Designing a minibinder against a RelE/ParE family toxin

The target is a type II toxin-antitoxin system RelE/ParE family toxin from Capnocytophaga.

Target sequence: MHKQIIWAPKAELEYLSTLDFWIEHNKSSTYSQKIITEVEAAEKRIIQFPFSNPVVYQTSQKEIRRVIILYNFSLFYEIFPDRIEIVFFFDNRDNPEKLIF

Starting binder sequence: QSFAEVVRAYLDNLEALEAALDDDDDDDDDDAEKRQVIRMMKKLFRRVLRLFPERRVSFEEMRRLFIIVFRIFRSFSRRRRRRQ

All structures and effects on binding described here are computed predictions, not laboratory measurements.

1. What follows from changing the binder's valine 37 to glutamate in helix 2 and arginine 55 to histidine in a loop? Result: A large predicted gain, and both substitutions are kept. The starting binder has no reliable placement on the target. Now Glu37 packs against the target's Ser29 and hydrogen-bonds to it, which valine's side chain cannot do, while His55 grazes the target's Ile6, Trp7 and Pro9. Either substitution could be responsible.

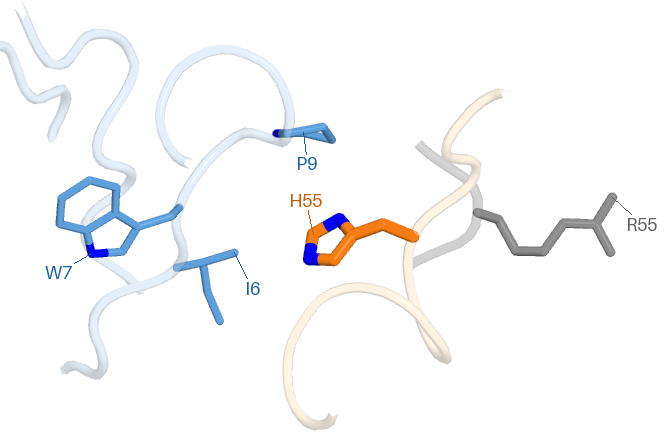
Arginine 55 to histidine near the target's Ile6, Trp7 and Pro9, with the old side chain gray, the new one orange and target residues blue. In every panel, a dashed line is a polar contact in that particular model; the description keeps to bonds found in a majority of the models.

2. How does the binder fare with arginine 47 to lysine in helix 2 and leucine 65 to phenylalanine in helix 3? Result: It is a much poorer predicted binder. In the best design so far, Arg47 lies against the target's Trp7 and Tyr15 and forms a salt bridge with Glu12, while Leu65 rests on the target's Leu13. The variant has no dependable pose, and this pairing cannot separate the two effects.

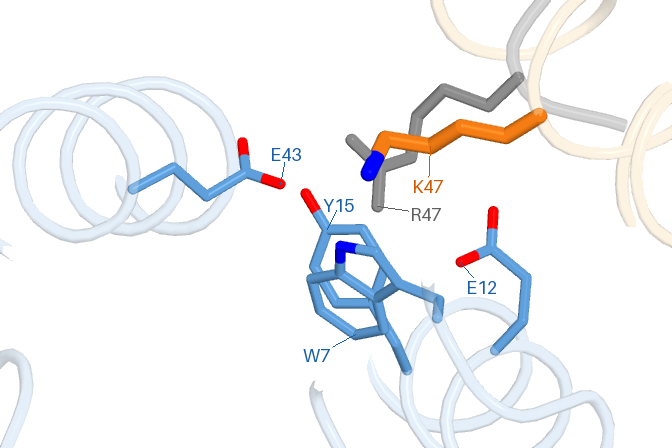
Arginine 47 to lysine, with the target's Trp7, Glu12, Tyr15 and Glu43.

3. What about glutamate 61 to lysine with arginine 79 to tyrosine, both in helix 3? Result: A large predicted loss. Glu61 only brushes the target's Pro9 and Leu13, and Arg79 its Ile23, Lys27, Ser28 and Ser29. One substitution reverses a charge and the other removes one, but such light contacts do not explain why the binder can no longer be placed with confidence.

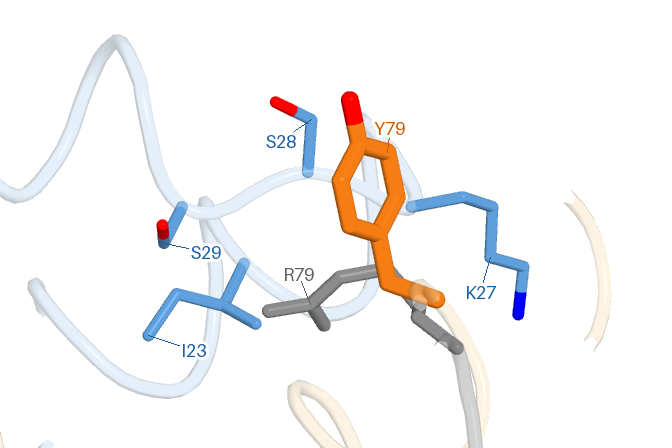
Arginine 79 to tyrosine, superposed beside the target's Ile23, Lys27, Ser28 and Ser29.

4. What does leucine 44 to methionine do in helix 2? Result: The variant is a far poorer predicted binder. Both side chains pack against the target's hydrophobic Leu16, Leu19 and Ile36, and the binder even adds packing from Arg47 to the target's Glu12 and from Arg56 to its Pro9. The contacts offer no explanation, though branched leucine may fit this patch better than flexible methionine.

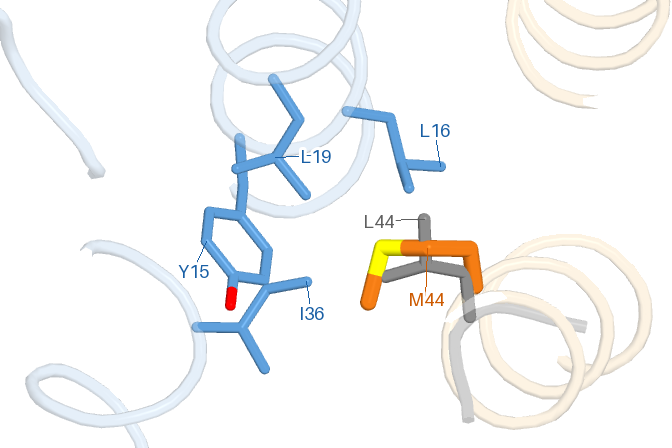
Leucine 44 to methionine among the target's Tyr15, Leu16, Leu19 and Ile36.

5. What is the effect of leucine 65 to valine in helix 3? Result: The predicted loss is large. Leu65 sits against the target's Leu13, whereas valine, one carbon shorter, only skims Leu13 and Leu16. The binder's Met40 also stops packing on the target's Ile36. The position probably needs leucine's reach.

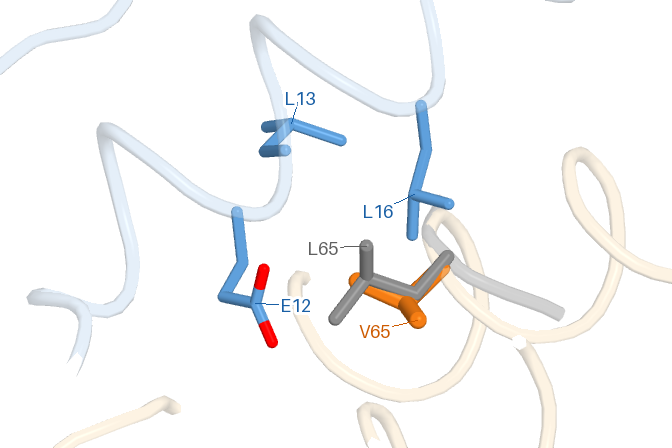
Leucine 65 to valine near the target's Glu12, Leu13 and Leu16.

6. How does isoleucine 72 to glutamate, in helix 3, compare? Result: It makes a much poorer predicted binder. Ile72 packs against the target's Asp20 and Ile23, and with glutamate no reliable pose emerges. Replacing a hydrophobic contact with a negative charge next to Asp20 is the likely cause.

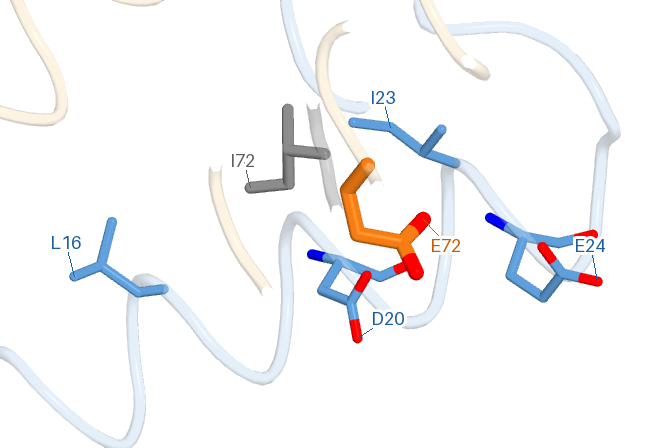
Isoleucine 72 to glutamate, superposed beside the target's Leu16, Asp20, Ile23 and Glu24.

7. What happens with valine 69 to proline in helix 3? Result: A clear predicted loss. Val69 grazes the target's Leu16, while Pro69 has no lasting contact. The binder shifts: Arg47 and Arg71 find new packing, but Leu44, Arg64 and Ile72 lose theirs on the target's Leu19, Leu13 and Asp20, respectively. Proline lacks a backbone hydrogen-bond donor and may distort the helix.

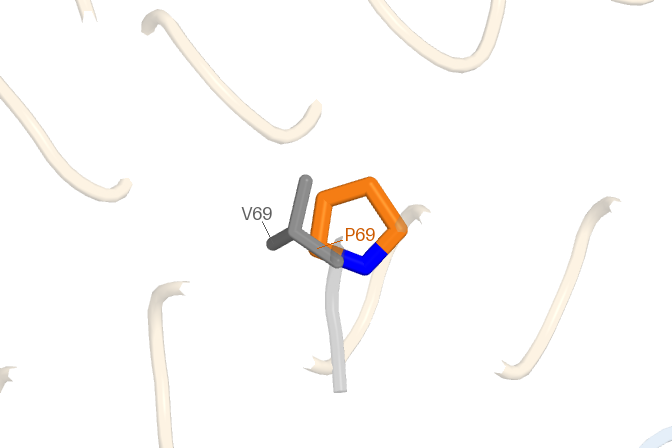
Valine 69 to proline, with no target residue near enough to be drawn.

8. What comes of methionine 40 to asparagine in helix 2 together with arginine 71 to phenylalanine in helix 3? Result: The pair brings a large predicted loss. Met40 lies across the target's Ser29, Gln33 and Ile36, and Arg71 forms a salt bridge with its Asp20. Asparagine is shorter and polar, and phenylalanine has no charge, so either could account for the variant's uncertain placement.

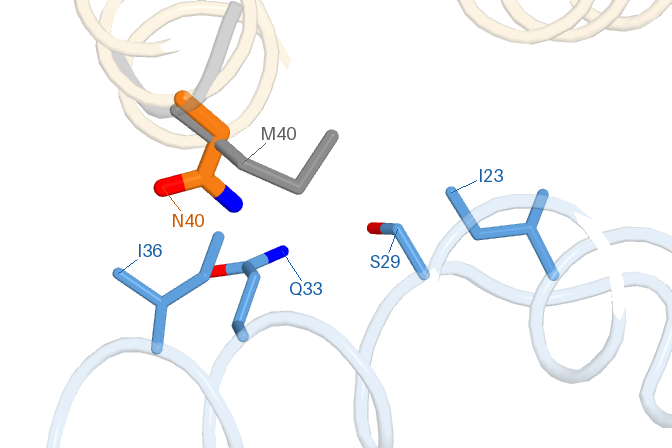
Methionine 40 to asparagine, superposed beside the target's Ile23, Ser29, Gln33 and Ile36.

9. How does the design respond to arginine 64 to isoleucine in helix 3? Result: It becomes a far poorer predicted binder. Arg64 packs against the target's Leu13, which Ile64 hardly reaches, and a new hydrogen bond from the binder's Arg79 to the target's Ser29 does not compensate. Arginine's long side chain may matter more here than added hydrophobicity.

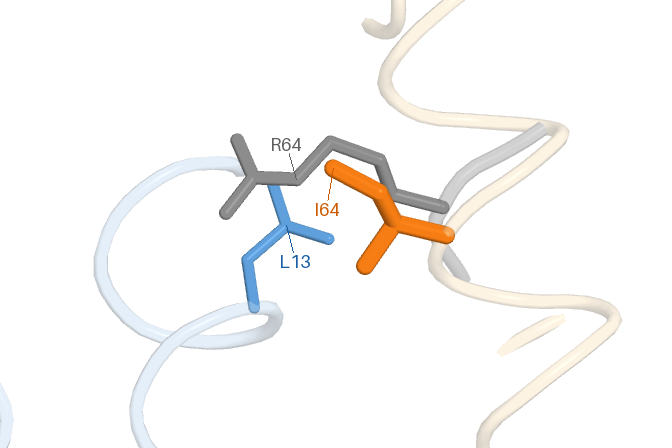
Arginine 64 to isoleucine beside the target's Leu13.

10. What if arginine 47 to lysine is paired with leucine 65 to tyrosine? Result: A large predicted loss. No trustworthy pose remains to show Arg47's former contacts with the target's Trp7, Glu12 and Tyr15, or Leu65's with its Leu13. Tyrosine is bulkier and more polar than leucine, but its effect cannot be told apart from the lysine's.

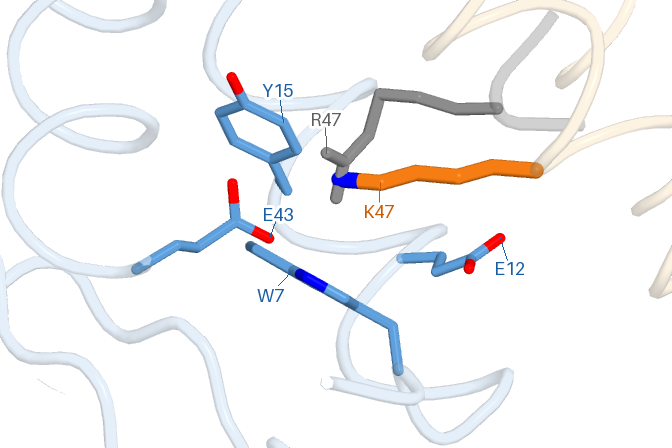
Arginine 47 to lysine near the target's Trp7, Glu12, Tyr15 and Glu43.

11. What does glutamine 36 to arginine do in helix 2? Result: This is a much poorer predicted binder. Old and new side chains alike only brush the target's Gln33, and the binder's Arg47 adds packing on the target's Glu12. The substitution introduces a positive charge, but the contacts leave the outcome unexplained.

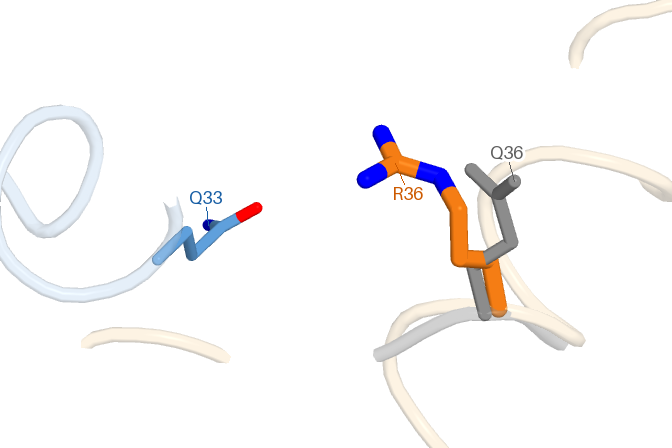
Glutamine 36 to arginine beside the target's Gln33.

12. What is the effect of arginine 47 to lysine alone? Result: The predicted loss is large. The binder again lacks a reliable pose, although the charge is preserved. Arginine's flat guanidinium group probably suits both the target's aromatic Trp7 and Tyr15 and its Glu12 carboxylate better than lysine's amine does. This substitution could account for variants 2 and 10, leaving aromatic residues at binder position 65 unjudged.

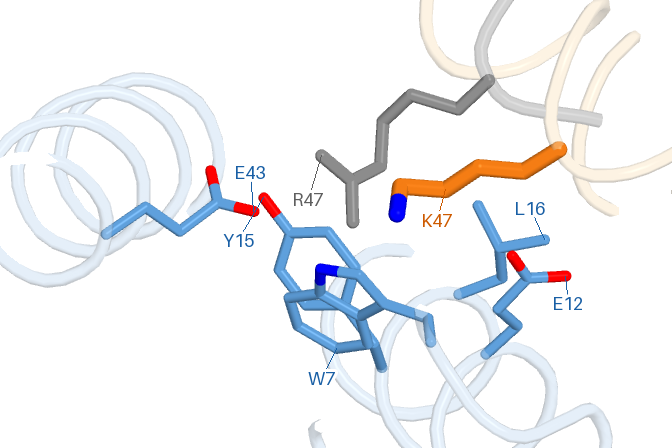
Arginine 47 to lysine, with the target's Trp7, Glu12, Tyr15, Leu16 and Glu43.

13. How does phenylalanine 76 to methionine, in helix 3, turn out? Result: The variant is a better predicted binder and becomes the best design so far. Phe76 makes no consistent contact, whereas Met76 lightly touches the target's Ile23 and Ser29, although the binder's Leu44 loses its packing on the target's Leu19. A flexible side chain may settle at this edge more easily than a rigid ring.

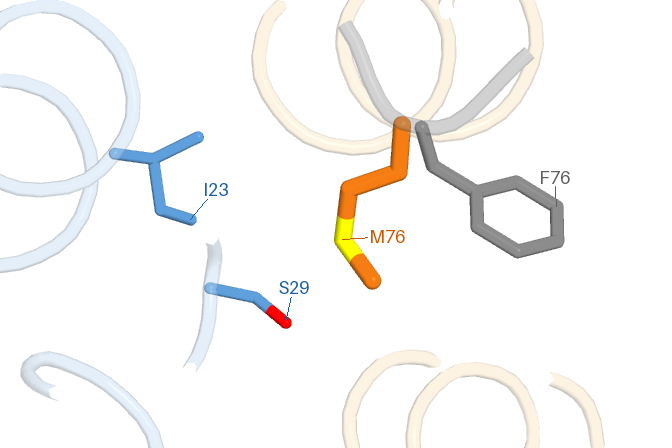
Phenylalanine 76 to methionine near the target's Ile23 and Ser29.

14. What follows from proline 53 to alanine and glutamate 54 to glutamine in helix 2, plus isoleucine 72 to methionine and serine 75 to aspartate in helix 3? Result: A clear predicted gain, and all four are carried forward. Position 53 stays out of steady contact, while Gln54 now grazes the target's Ile6 and Trp7. Met72 keeps isoleucine's packing on the target's Asp20 and also reaches Leu19. Asp75 gives up serine's hydrogen bond to the target's Glu24 and puts a negative charge near both Glu24 and Asp20, which looks unfavorable. Elsewhere, the binder's Glu37 and Met40 gain packing on the target's Ser29, and Leu44 on its Leu16. Better packing may outweigh the repulsion, but no single substitution can be credited.

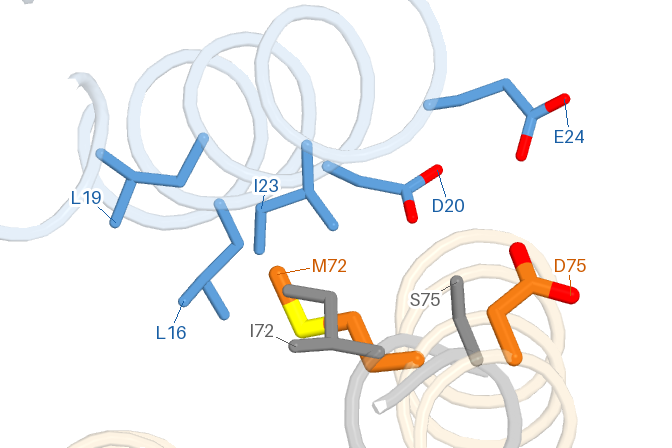
Isoleucine 72 to methionine and serine 75 to aspartate, with the target's Leu16, Leu19, Asp20, Ile23 and Glu24.

15. How does glutamine 36 to arginine fare alongside isoleucine 68 to leucine in helix 3? Result: The combination is a far poorer predicted binder. Ile68 packs on the target's Leu16, Ser17 and Asp20; Leu68 trades Ser17 for Leu19, and Arg36 loses the light touch on the target's Gln33. The binder moves, forming new salt bridges but giving up the packing of Glu37 and Met40 on the target's Ser29. Arg36 was unfavorable alone, so leucine may not be to blame.

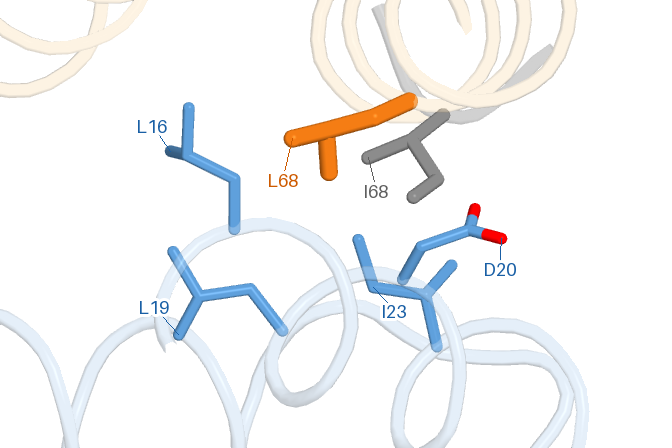
Isoleucine 68 to leucine near the target's Leu16, Leu19, Asp20 and Ile23.

16. What about valine 57 to leucine in a loop, with isoleucine 68 to alanine? Result: A large predicted loss. Val57 rests on the target's Pro9, whereas Leu57 only skims its Leu13. The small Ala68 keeps the target's Asp20 but loses Leu16 and Ser17. The pose changes, and the binder's Met40 comes off the target's Ser29 and Gln33. Lost packing at either substituted position could be the cause.

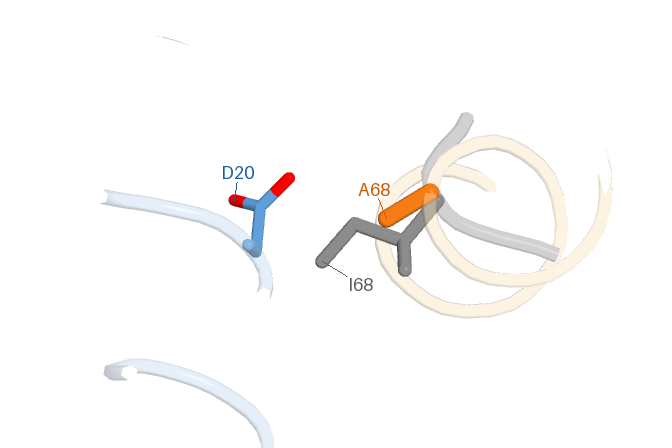
Isoleucine 68 to alanine beside the target's Asp20.

17. What if isoleucine 68 to alanine comes with aspartate 25 to glycine in a loop? Result: The variant is a much poorer predicted binder. Neither residue at position 25 holds a contact with the target. Ala68 again packs only on the target's Asp20, and the binder shifts much as before, with new salt bridges from Arg47 and Arg50 failing to compensate. The repeated pattern points to Ala68, although it is never tested alone.

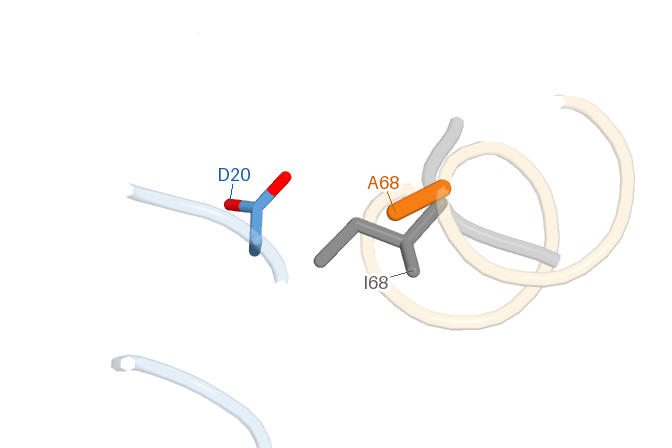
Isoleucine 68 to alanine, with the target's Asp20 drawn.

18. What does aspartate 75 to phenylalanine do in helix 3? Result: Predicted binding is essentially unchanged, and Asp75 stays. Phenylalanine removes the negative charge near the target's Asp20 and Glu24 and packs on its Ile23, Ser28 and Ser29. The binder's Arg50 and Arg64 gain salt bridges, but Glu37, Leu44 and Arg56 lose packing on the target's Ser29, Ile36 and Pro9, respectively. These changes may cancel out.

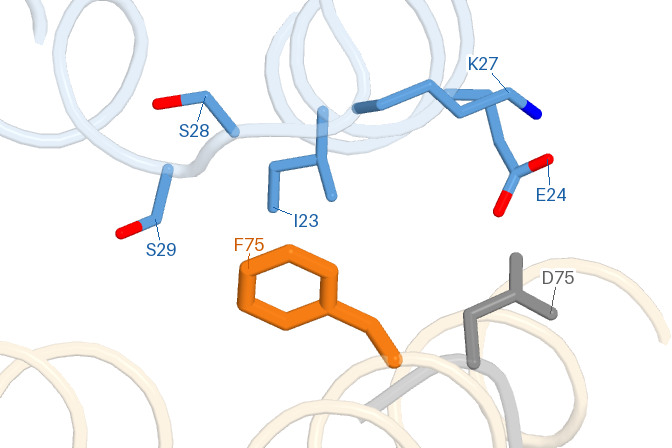
Aspartate 75 to phenylalanine, with the target's Ile23, Glu24, Lys27, Ser28 and Ser29.

The best design overall is variant 14, which includes the substitutions from variants 1 and 13. It has a confidently modelled interface and is a far better predicted binder than the start.

Final binder sequence: QSFAEVVRAYLDNLEALEAALDDDDDDDDDDAEKRQEIRMMKKLFRRVLRLFAQHRVSFEEMRRLFIIVFRMFRDMSRRRRRRQ

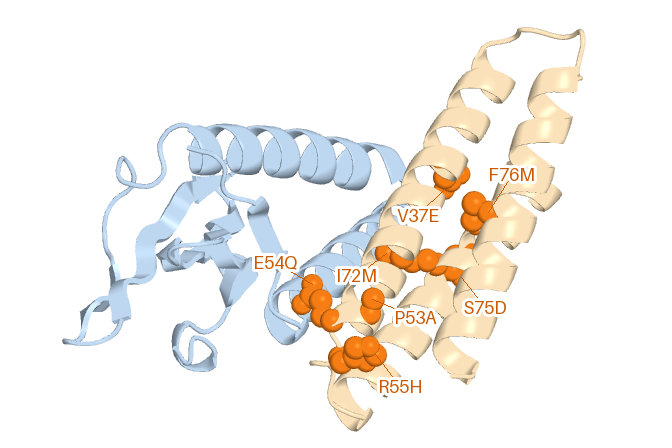
The final complex, with the target pale blue, the binder pale orange and side chains that differ from the start as orange spheres.

The predictions favor a binder that covers the target's hydrophobic helical surface with closely fitting side chains from helices 2 and 3. The binder's Leu44 meets the target's Leu16, Leu19 and Ile36, while Leu65 and the long Arg64 meet its Leu13. Binder position 72 suits isoleucine or methionine against the target's Asp20. Ile68 on the target's Leu16, Met40 on its Gln33 and Ile36, and Val57 on its Pro9 also appear useful, though none is varied alone.

Among the binder's polar residues, the predictions favor arginine specifically at position 47, against the target's Trp7, Glu12 and Tyr15. The final model also pairs the binder's Lys43, Arg56 and Arg71 with the target's Glu40, Glu85 and Asp20, respectively. Glu37 and His55 are worth keeping together, methionine is preferred to phenylalanine at 76, and position 75 accepts aspartate or phenylalanine.

The predictions disfavor shorter side chains at binder positions 64, 65 and probably 68, proline at 69, glutamate at 72 and arginine at 36. Even the conservative choices of methionine at 44 and lysine at 47 bring large predicted losses, and extra salt bridges do not make up for lost packing in the variants that shift the pose.